Researcher: The target is a muconolactone isomerase domain-containing protein from unclassified Ignavibacteria: MDMKEFMATISLPEVISEEYIERIPAQKEYIGKLVSQKKITSYALSSDKTKLWRTFSVNSKEEIRELLLEFPLYLCMDIEIDGLLFHENTKLLFPQLFFN

The starting binder is a nanobody, numbered sequentially like the target: QVQLVESGGGLVQAGDSLRLSCAASGRTDSIDIMAWFRQAPGKEREFVAAIEEDDGERYYADSVRGRFTISKDNAKNTVNLRMNSLKSEDTAIYYCAAFALNGSKADSLGDVEIYWGQGTQVTVSS

The predicted pose of the binder on its target:
């Protein structure tokens, strides 16, 4: 089955709460699981730390919705999802040029 | 590359007070939140208290609010947890944690780096 790629644009909350802080360890554990399963394939954080981008490689749009609902911090996150026609990382295309 | 070392745990009686300390060393300039978590035998680790590095805002679990106080000593790079009116339910291993929310590396999961101390045992008898 062909995998589909999506970009999640995640806005972090302006106000940190006890609920946010207490769920941080569980959030990191869940993200680690998704990375190990190769469902999260890249991420970037804005320099002001207010916005996080994650790419997902999943079987369907329904799957990404299910994965997002399982985030321990789902209710603290503002998430926009875009389907990707393609996603390329030029560093991986020319690995001999990035050594040393 | 942050090291956290807890101290101050021990055996006390219900109603007593105890002060835990957590000394941070290494690349501490990237830390956004310092926190205490605890884990009692047979239970999952739970949040106790936290303090933001930039503005000093403090957070407490409902079970400890009014009894515990988190504070930071910037001169000593130390975070303290003063625990008053201790109960048997407070018996646990207490862990210091440091959260860097800046996502320092792609392989560090992007949105948080968490450093943990080794833990210090607090036992409240009665």
């Amino acid at each position: 089955m062909d995998m589909k790629e999506f970009m999640a644009t995640i806005s972090l909350p302006e106000v940190i709460s006890e609920e946010y802080i207490e769920r941080i360890p569980a959030q990191k554990e869940y993200i680690g699981k998704l990375v190990s399963q190769k469902k999260i394939t890249s991420y970037a954080l804005s320099s002001d730390k207010t916005k996080l981008w994650r790419t997902f490689s999943v079987n369907s749009k329904e799957e990404i919705r299910e994965l997002l609902l399982e985030f321990p911090l789902y209710l603290c996150m503002d998430i926009e999802i875009d389907g990707l026609l393609f996603h390329e990382n030029t560093k991986l295309l020319f690995p001999q040029l990035f050594f040393n | 590359q942050v090291q956290l070392v807890e101290s101050g745990g021990g055996l006390v009686q219900a109603g007593d007070s105890l002060r835990l300390s957590c000394a941070a060393s290494g690349r501490t300039d990237s830390i956004d939140i310092m926190a205490w978590f605890r884990q009692a035998p047979g239970k999952e680790r739970e949040f106790v208290a936290a303090i933001e590095e930039d503005d000093g805002e403090r957070y407490y679990a409902d079970s400890v609010r009014g009894r515990f106080t988190i504070s930071k000593d910037n001169a000593k790079n130390t975070v303290n947890l003063r625990m008053n009116s201790l109960k048997s339910e407070d018996t646990a291993i207490y862990y210091c944690a440091a959260f860097a929310l800046n996502g320092s590396k792609a392989d560090s999961l992007g949105d948080v780096e968490i450093y943990w101390g080794q833990g210090t045992q607090v036992t409240v008898s009665s």

Modeller: All structures and binding outcomes here are computational estimates, not measurements.

Researcher: Binder Glu113 grazes target Lys28. Does mutating Glu113 to Asp weaken or strengthen the association?

Modeller: Neither, by prediction, so the starting design remains the baseline. Asp keeps the same charge and marginal contact.

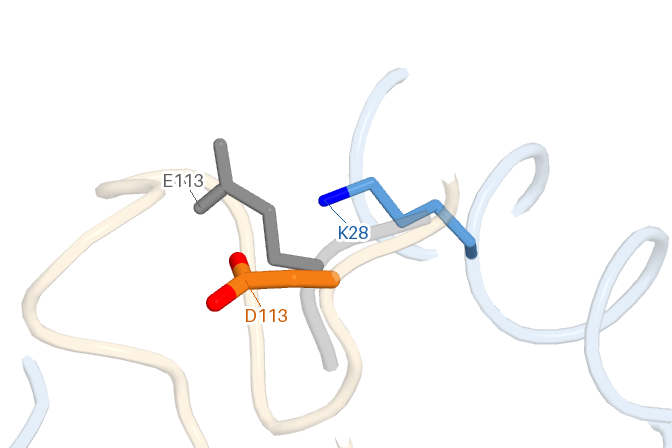
Glu113 to Asp beside target Lys28, with the old side chain gray, the new orange and the target blue. The close-ups each come from a single predicted structure, whose polar contacts are dashed; the text follows the consensus of the predictions, so the two can differ.

Researcher: Next come Tyr59 to Pro, Asp107 to Gly, Ser108 to His and Leu109 to Lys. Tyr59 hydrogen-bonds to target Ile16's backbone, Leu109 meets target Ile31 and Val35, and the others make little contact. Better, worse or the same?

Modeller: Far worse, with no reliable pose predicted. Losing Tyr and Leu packing could explain it, but the mutations aren't separated.

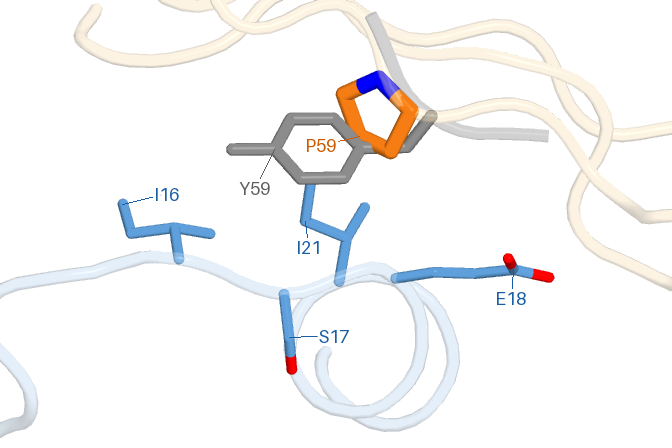
Tyr59 to Pro beside target Ile16, Ser17, Glu18 and Ile21.

Researcher: Binder Tyr59 also covers target Ser17, Glu18 and Ile21. Does Tyr59 to Asn alone improve or worsen binding?

Modeller: It worsens predicted binding. Asn retains Glu18 and Ile21 but loses Ser17 and the hydrogen bond, probably for lack of reach.

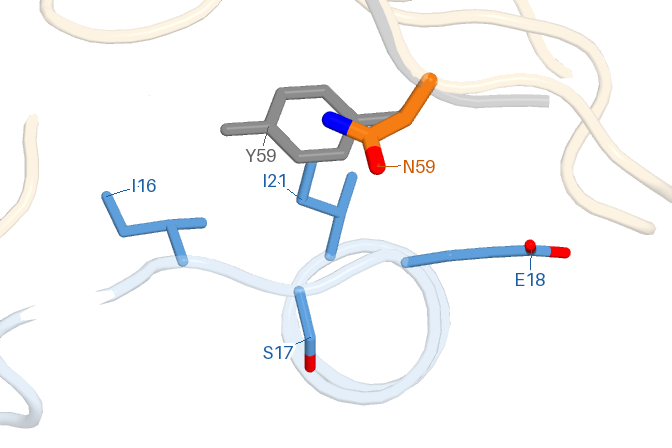
Tyr59 to Asn beside target Ile16, Ser17, Glu18 and Ile21.

Researcher: Binder Leu101 rests on target Ile16, Leu109 on Ile31 and Val35, and Gly110 skims the surface. Do Leu101 to Met, Leu109 to Val and Gly110 to Val tend to improve or spoil binding?

Modeller: Seemingly neither, as modelled. Met101 meets target Tyr20, Val109 keeps only Val35, and Val110 reaches Lys28, so gains may offset losses.

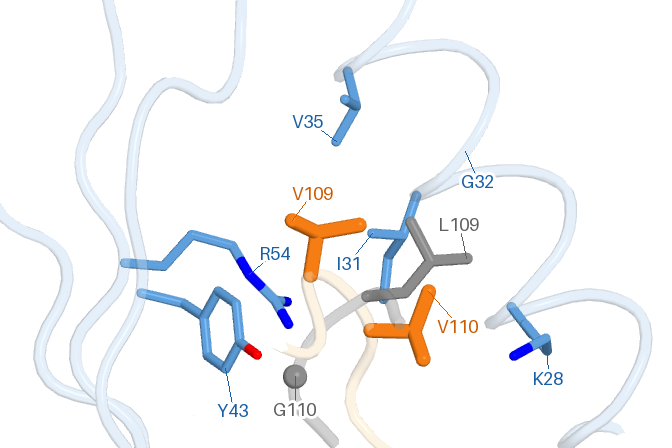
Leu109 to Val and Gly110 to Val near target Lys28, Ile31 and Val35.

Researcher: Take Ala50 to Val, Phe99 to His, Gly103 to Lys and Ile114 to His. Gly103 grazes target Leu45, while the others together cover target Ile21, Ile24, Pro25 and Lys28. Does this reduce affinity?

Modeller: Yes, predicted affinity drops sharply, without a dependable pose. Polar histidines may suit this largely hydrophobic helical face poorly.

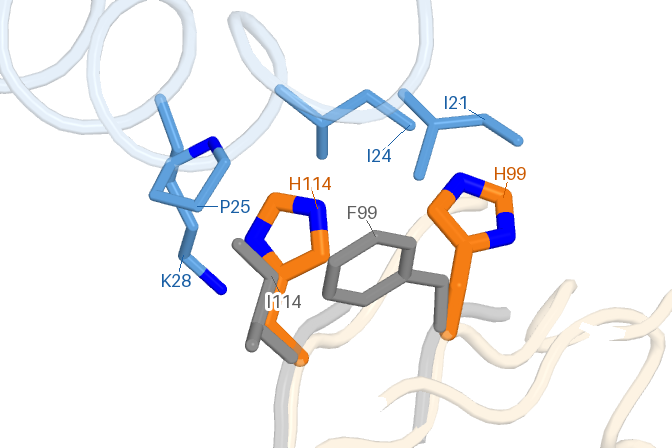
Ile114 to His and Phe99 to His, overlaid on the earlier pose, with target Ile21, Ile24, Pro25 and Lys28.

Researcher: Consider Glu57 to Arg, Phe99 to Ile, Asp111 to Pro and Val112 to Ile. Phe99 and Val112 share target Ile24, Asp111 makes glancing contacts, and Glu57 has no steady partner. Is the association weaker or stronger?

Modeller: Stronger, by prediction, and this becomes the baseline. Pro111 lies against target Tyr43 and Leu52, Ile99 keeps Ile24, and Arg57 only brushes the target. The backbones of binder Ile112 and Tyr60 hydrogen-bond to target Lys28 and Glu18, though Leu109 loses its backbone bond to target Arg54. Proline may add packing and stiffen CDR3, but its share is unknown.

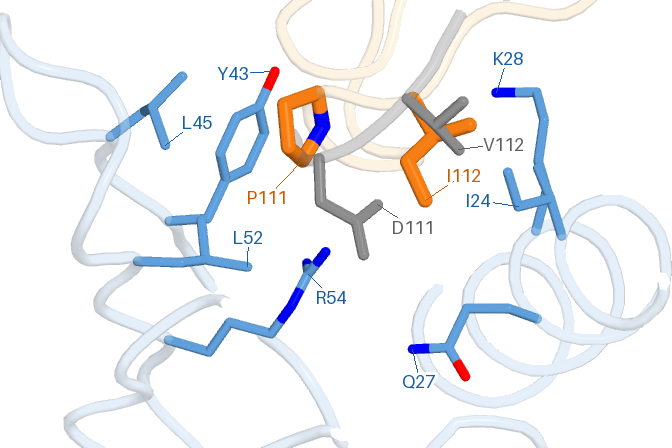
Asp111 to Pro and Val112 to Ile near target Ile24, Lys28, Tyr43 and Leu52.

Researcher: Binder Asn102 rests against target Lys49. Is Asn102 to Gly better, worse or the same as the baseline?

Modeller: Better in the predictions, so it carries forward. Gly scarcely makes contact, but binder Asp32 gains a salt bridge to Lys49, and Ile112 meets target Ile24. Removing the side chain may let neighbours settle closer.

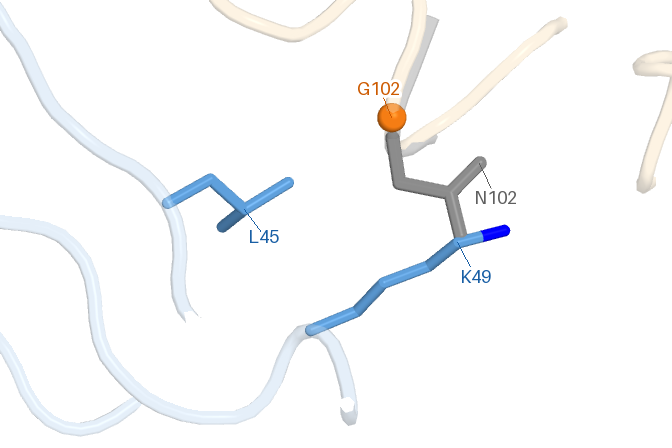
Asn102 to Gly near target Leu45 and Lys49.

Researcher: Do Glu53 to Ala, Ala100 to Asp, Leu101 to Phe and Leu109 to Phe improve or worsen binding? The first two lack steady contacts, Leu101 now grazes target Ile24 and Leu45, and Leu109 meets target Val35.

Modeller: They worsen modelled binding. Asp100 pairs with target Lys49 and Phe101 meets Tyr20 and Ile24, but Phe109 loses Val35, perhaps because its ring fits poorly.

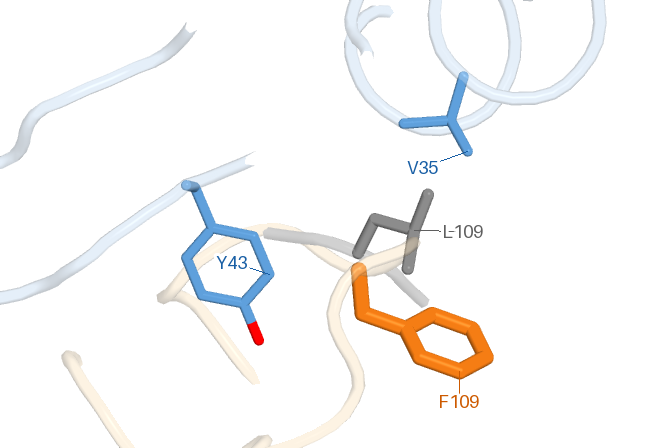
Leu109 to Phe near target Val35 and Tyr43.

Researcher: Binder Tyr59 covers the patch around target Ile21, Ile99 meets Ile24, and Leu109 meets Val35. Do Tyr59 to Asp, Ile99 to Phe and Leu109 to Gln tend to improve or spoil binding?

Modeller: They spoil predicted binding badly, leaving no trustworthy pose. Asp59 may repel target Glu18, while Gln109 makes a hydrophobic position polar.

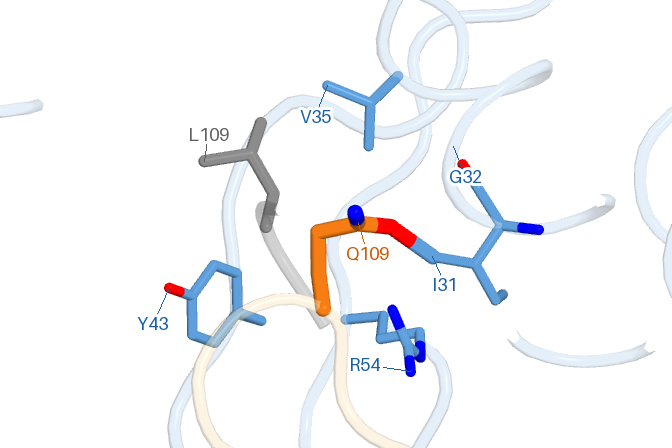
Leu109 to Gln near target Ile31, Val35 and Tyr43.

Researcher: Do Arg57 to Met, Leu109 to His and Gly110 to Arg reduce affinity? Leu109 sits on target Val35, Arg57 skims Val15 and Ile16, and Gly110 skims Ile31, Tyr43 and Arg54.

Modeller: Yes, computed affinity falls greatly. Met57 has no steady partner, His109 and Arg110 only graze target Tyr43, and binder Pro111 loses target Leu52. Lost packing and positive charge near Arg54 may both contribute.

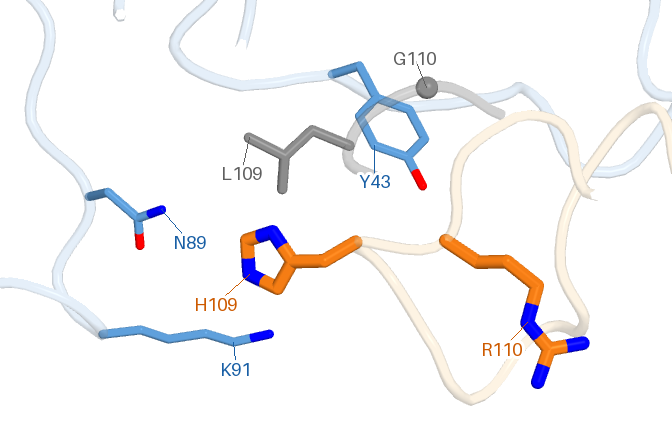
Leu109 to His and Gly110 to Arg, with the old binder overlaid on the new pose, near target Tyr43, Asn89 and Lys91.

Researcher: Binder Lys105 and Ala106 lack steady contacts, and Gly110 has only those glancing ones. Do Lys105 to Asp, Ala106 to Ser and Gly110 to Asp weaken or strengthen the association?

Modeller: They strengthen it in the model, giving a new baseline. Asp110 forms salt bridges with target Lys28 and Arg54 and touches Ile31. Asp105 makes a backbone hydrogen bond to target Tyr43, which Ser106 brushes. Complementary charge plausibly helps, though no mutation is isolated.

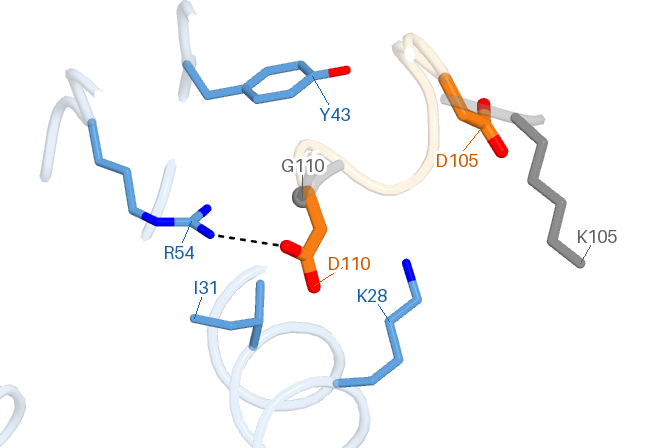
Gly110 to Asp and Lys105 to Asp near target Lys28, Ile31, Tyr43 and Arg54.

Researcher: Binder Leu109 now nestles among target Val35, Ile40, Thr41 and Tyr43, its backbone bonded to Arg54. Is Leu109 to Asn better, worse or the same?

Modeller: Worse, as predicted. Asn keeps only Val35, suggesting this patch prefers a hydrophobic side chain to a similarly sized amide.

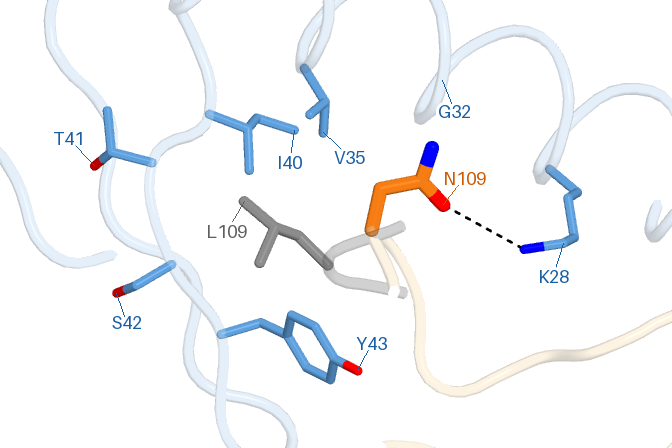
Leu109 to Asn near target Val35, Ile40, Thr41 and Tyr43.

Researcher: Binder Leu101 lightly touches target Ile24 and Leu45. Does Leu101 to Lys improve or worsen binding?

Modeller: It greatly worsens predicted binding. Lys101 gains a backbone hydrogen bond to target Lys49, but binder Ile112 loses its packing against target Lys28. Those changes hardly explain the size; a positive charge near hydrophobic residues and Lys49 may be costly.

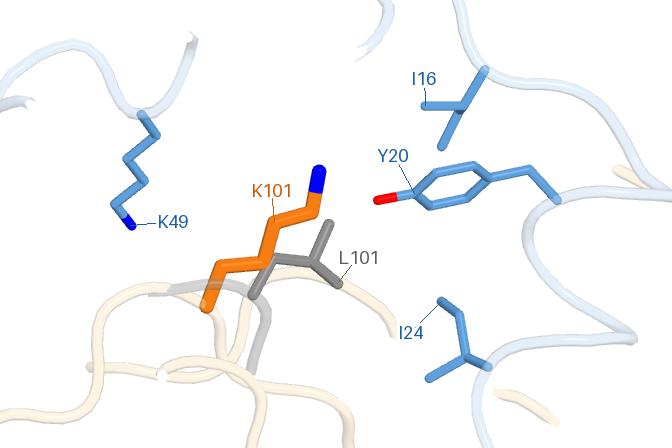
Leu101 to Lys near target Ile16, Tyr20, Ile24 and Lys49.

Researcher: Binder Asp105 has that backbone bond to target Tyr43. Does Asp105 to Gly tend to improve or spoil binding?

Modeller: Seemingly neither in the predictions, so Asp stays. The bond disappears, but binder Ser108 gains one to target Lys28, possibly compensating.

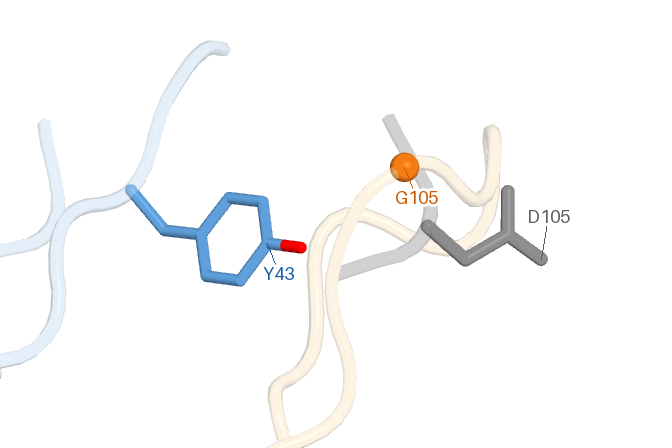
Asp105 to Gly beside target Tyr43.

Researcher: Binder Ile33 lies against target Ile16 and Ile21, Ile99 against Ile24, and Ser106 grazes Tyr43. Do Ile33 to Trp, Ile99 to Thr and Ser106 to Asp reduce affinity?

Modeller: Yes, expected affinity falls steeply, and the pose is uncertain. Trp may crowd its site while Thr weakens hydrophobic packing.

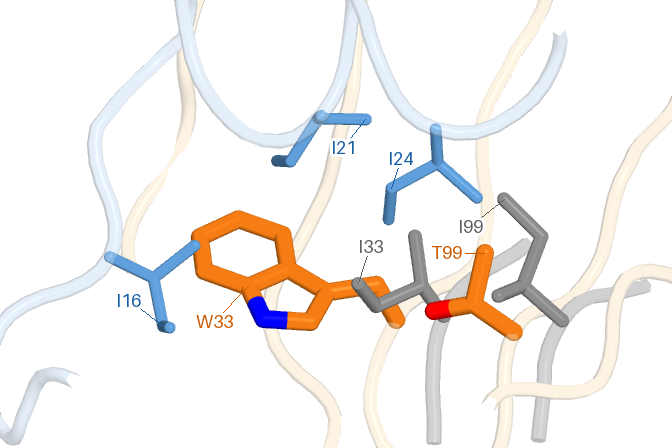
Ile33 to Trp and Ile99 to Thr near target Ile16, Ile21 and Ile24.

Researcher: Take Glu52 to Leu, Gly103 to Lys, Glu113 to Pro and Ile114 to Gln. Glu52 meets target Ile16, Gly103 skims Tyr43, Glu113 pairs with Lys28, and Ile114 covers Ile24, Pro25 and Lys28. Is the association weaker or stronger?

Modeller: Much weaker by prediction, with no reliable pose. Removing a salt bridge and a hydrophobic contact could explain it, though any of the four may contribute.

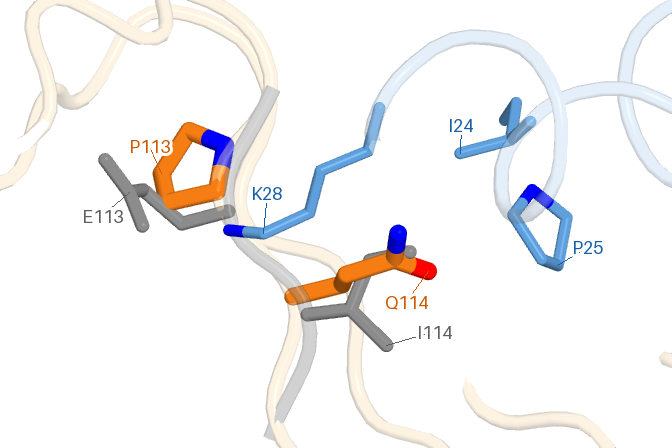
Ile114 to Gln and Glu113 to Pro near target Ile24, Pro25 and Lys28.

Researcher: Which design is best overall?

Modeller: The one carrying Glu57 to Arg, Phe99 to Ile, Asn102 to Gly, Lys105 to Asp, Ala106 to Ser, Gly110 to Asp, Asp111 to Pro and Val112 to Ile. It has a confidently modelled interface and is predicted to bind far better than the start: QVQLVESGGGLVQAGDSLRLSCAASGRTDSIDIMAWFRQAPGKEREFVAAIEEDDGRRYYADSVRGRFTISKDNAKNTVNLRMNSLKSEDTAIYYCAAIALGGSDSDSLDPIEIYWGQGTQVTVSS

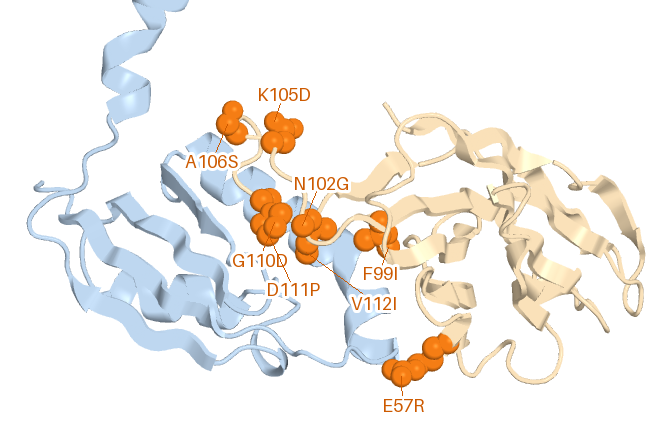
The final complex, with the target pale blue, the binder pale orange and changed side chains as orange spheres.

Researcher: What does this target want from a binder?

Modeller: The predictions favor hydrophobic cover over target Ile16, Ile21, Ile24 and Pro25, supplied by binder Ile33, Ile99 and Ile114, the framework aromatics and Tyr59. On the neighbouring patch around target Val35, Tyr43 and Leu52, they favor aliphatic Leu109, accompanied by Pro111. Gly is preferred to Asn at binder position 102.

Complementary charges surround this packing: binder Asp110 with target Lys28 and Arg54, Glu113 with Lys28, Asp32 with Lys49, and Arg65 with Glu18.

Single mutations argue against Asn at binder positions 59 or 109 and Lys at 101, even though Leu101 makes little contact. Combined variants suggest, less surely, avoiding polar residues at 99 and 114, bulky rings at 33 and 109, and positive charge at 110.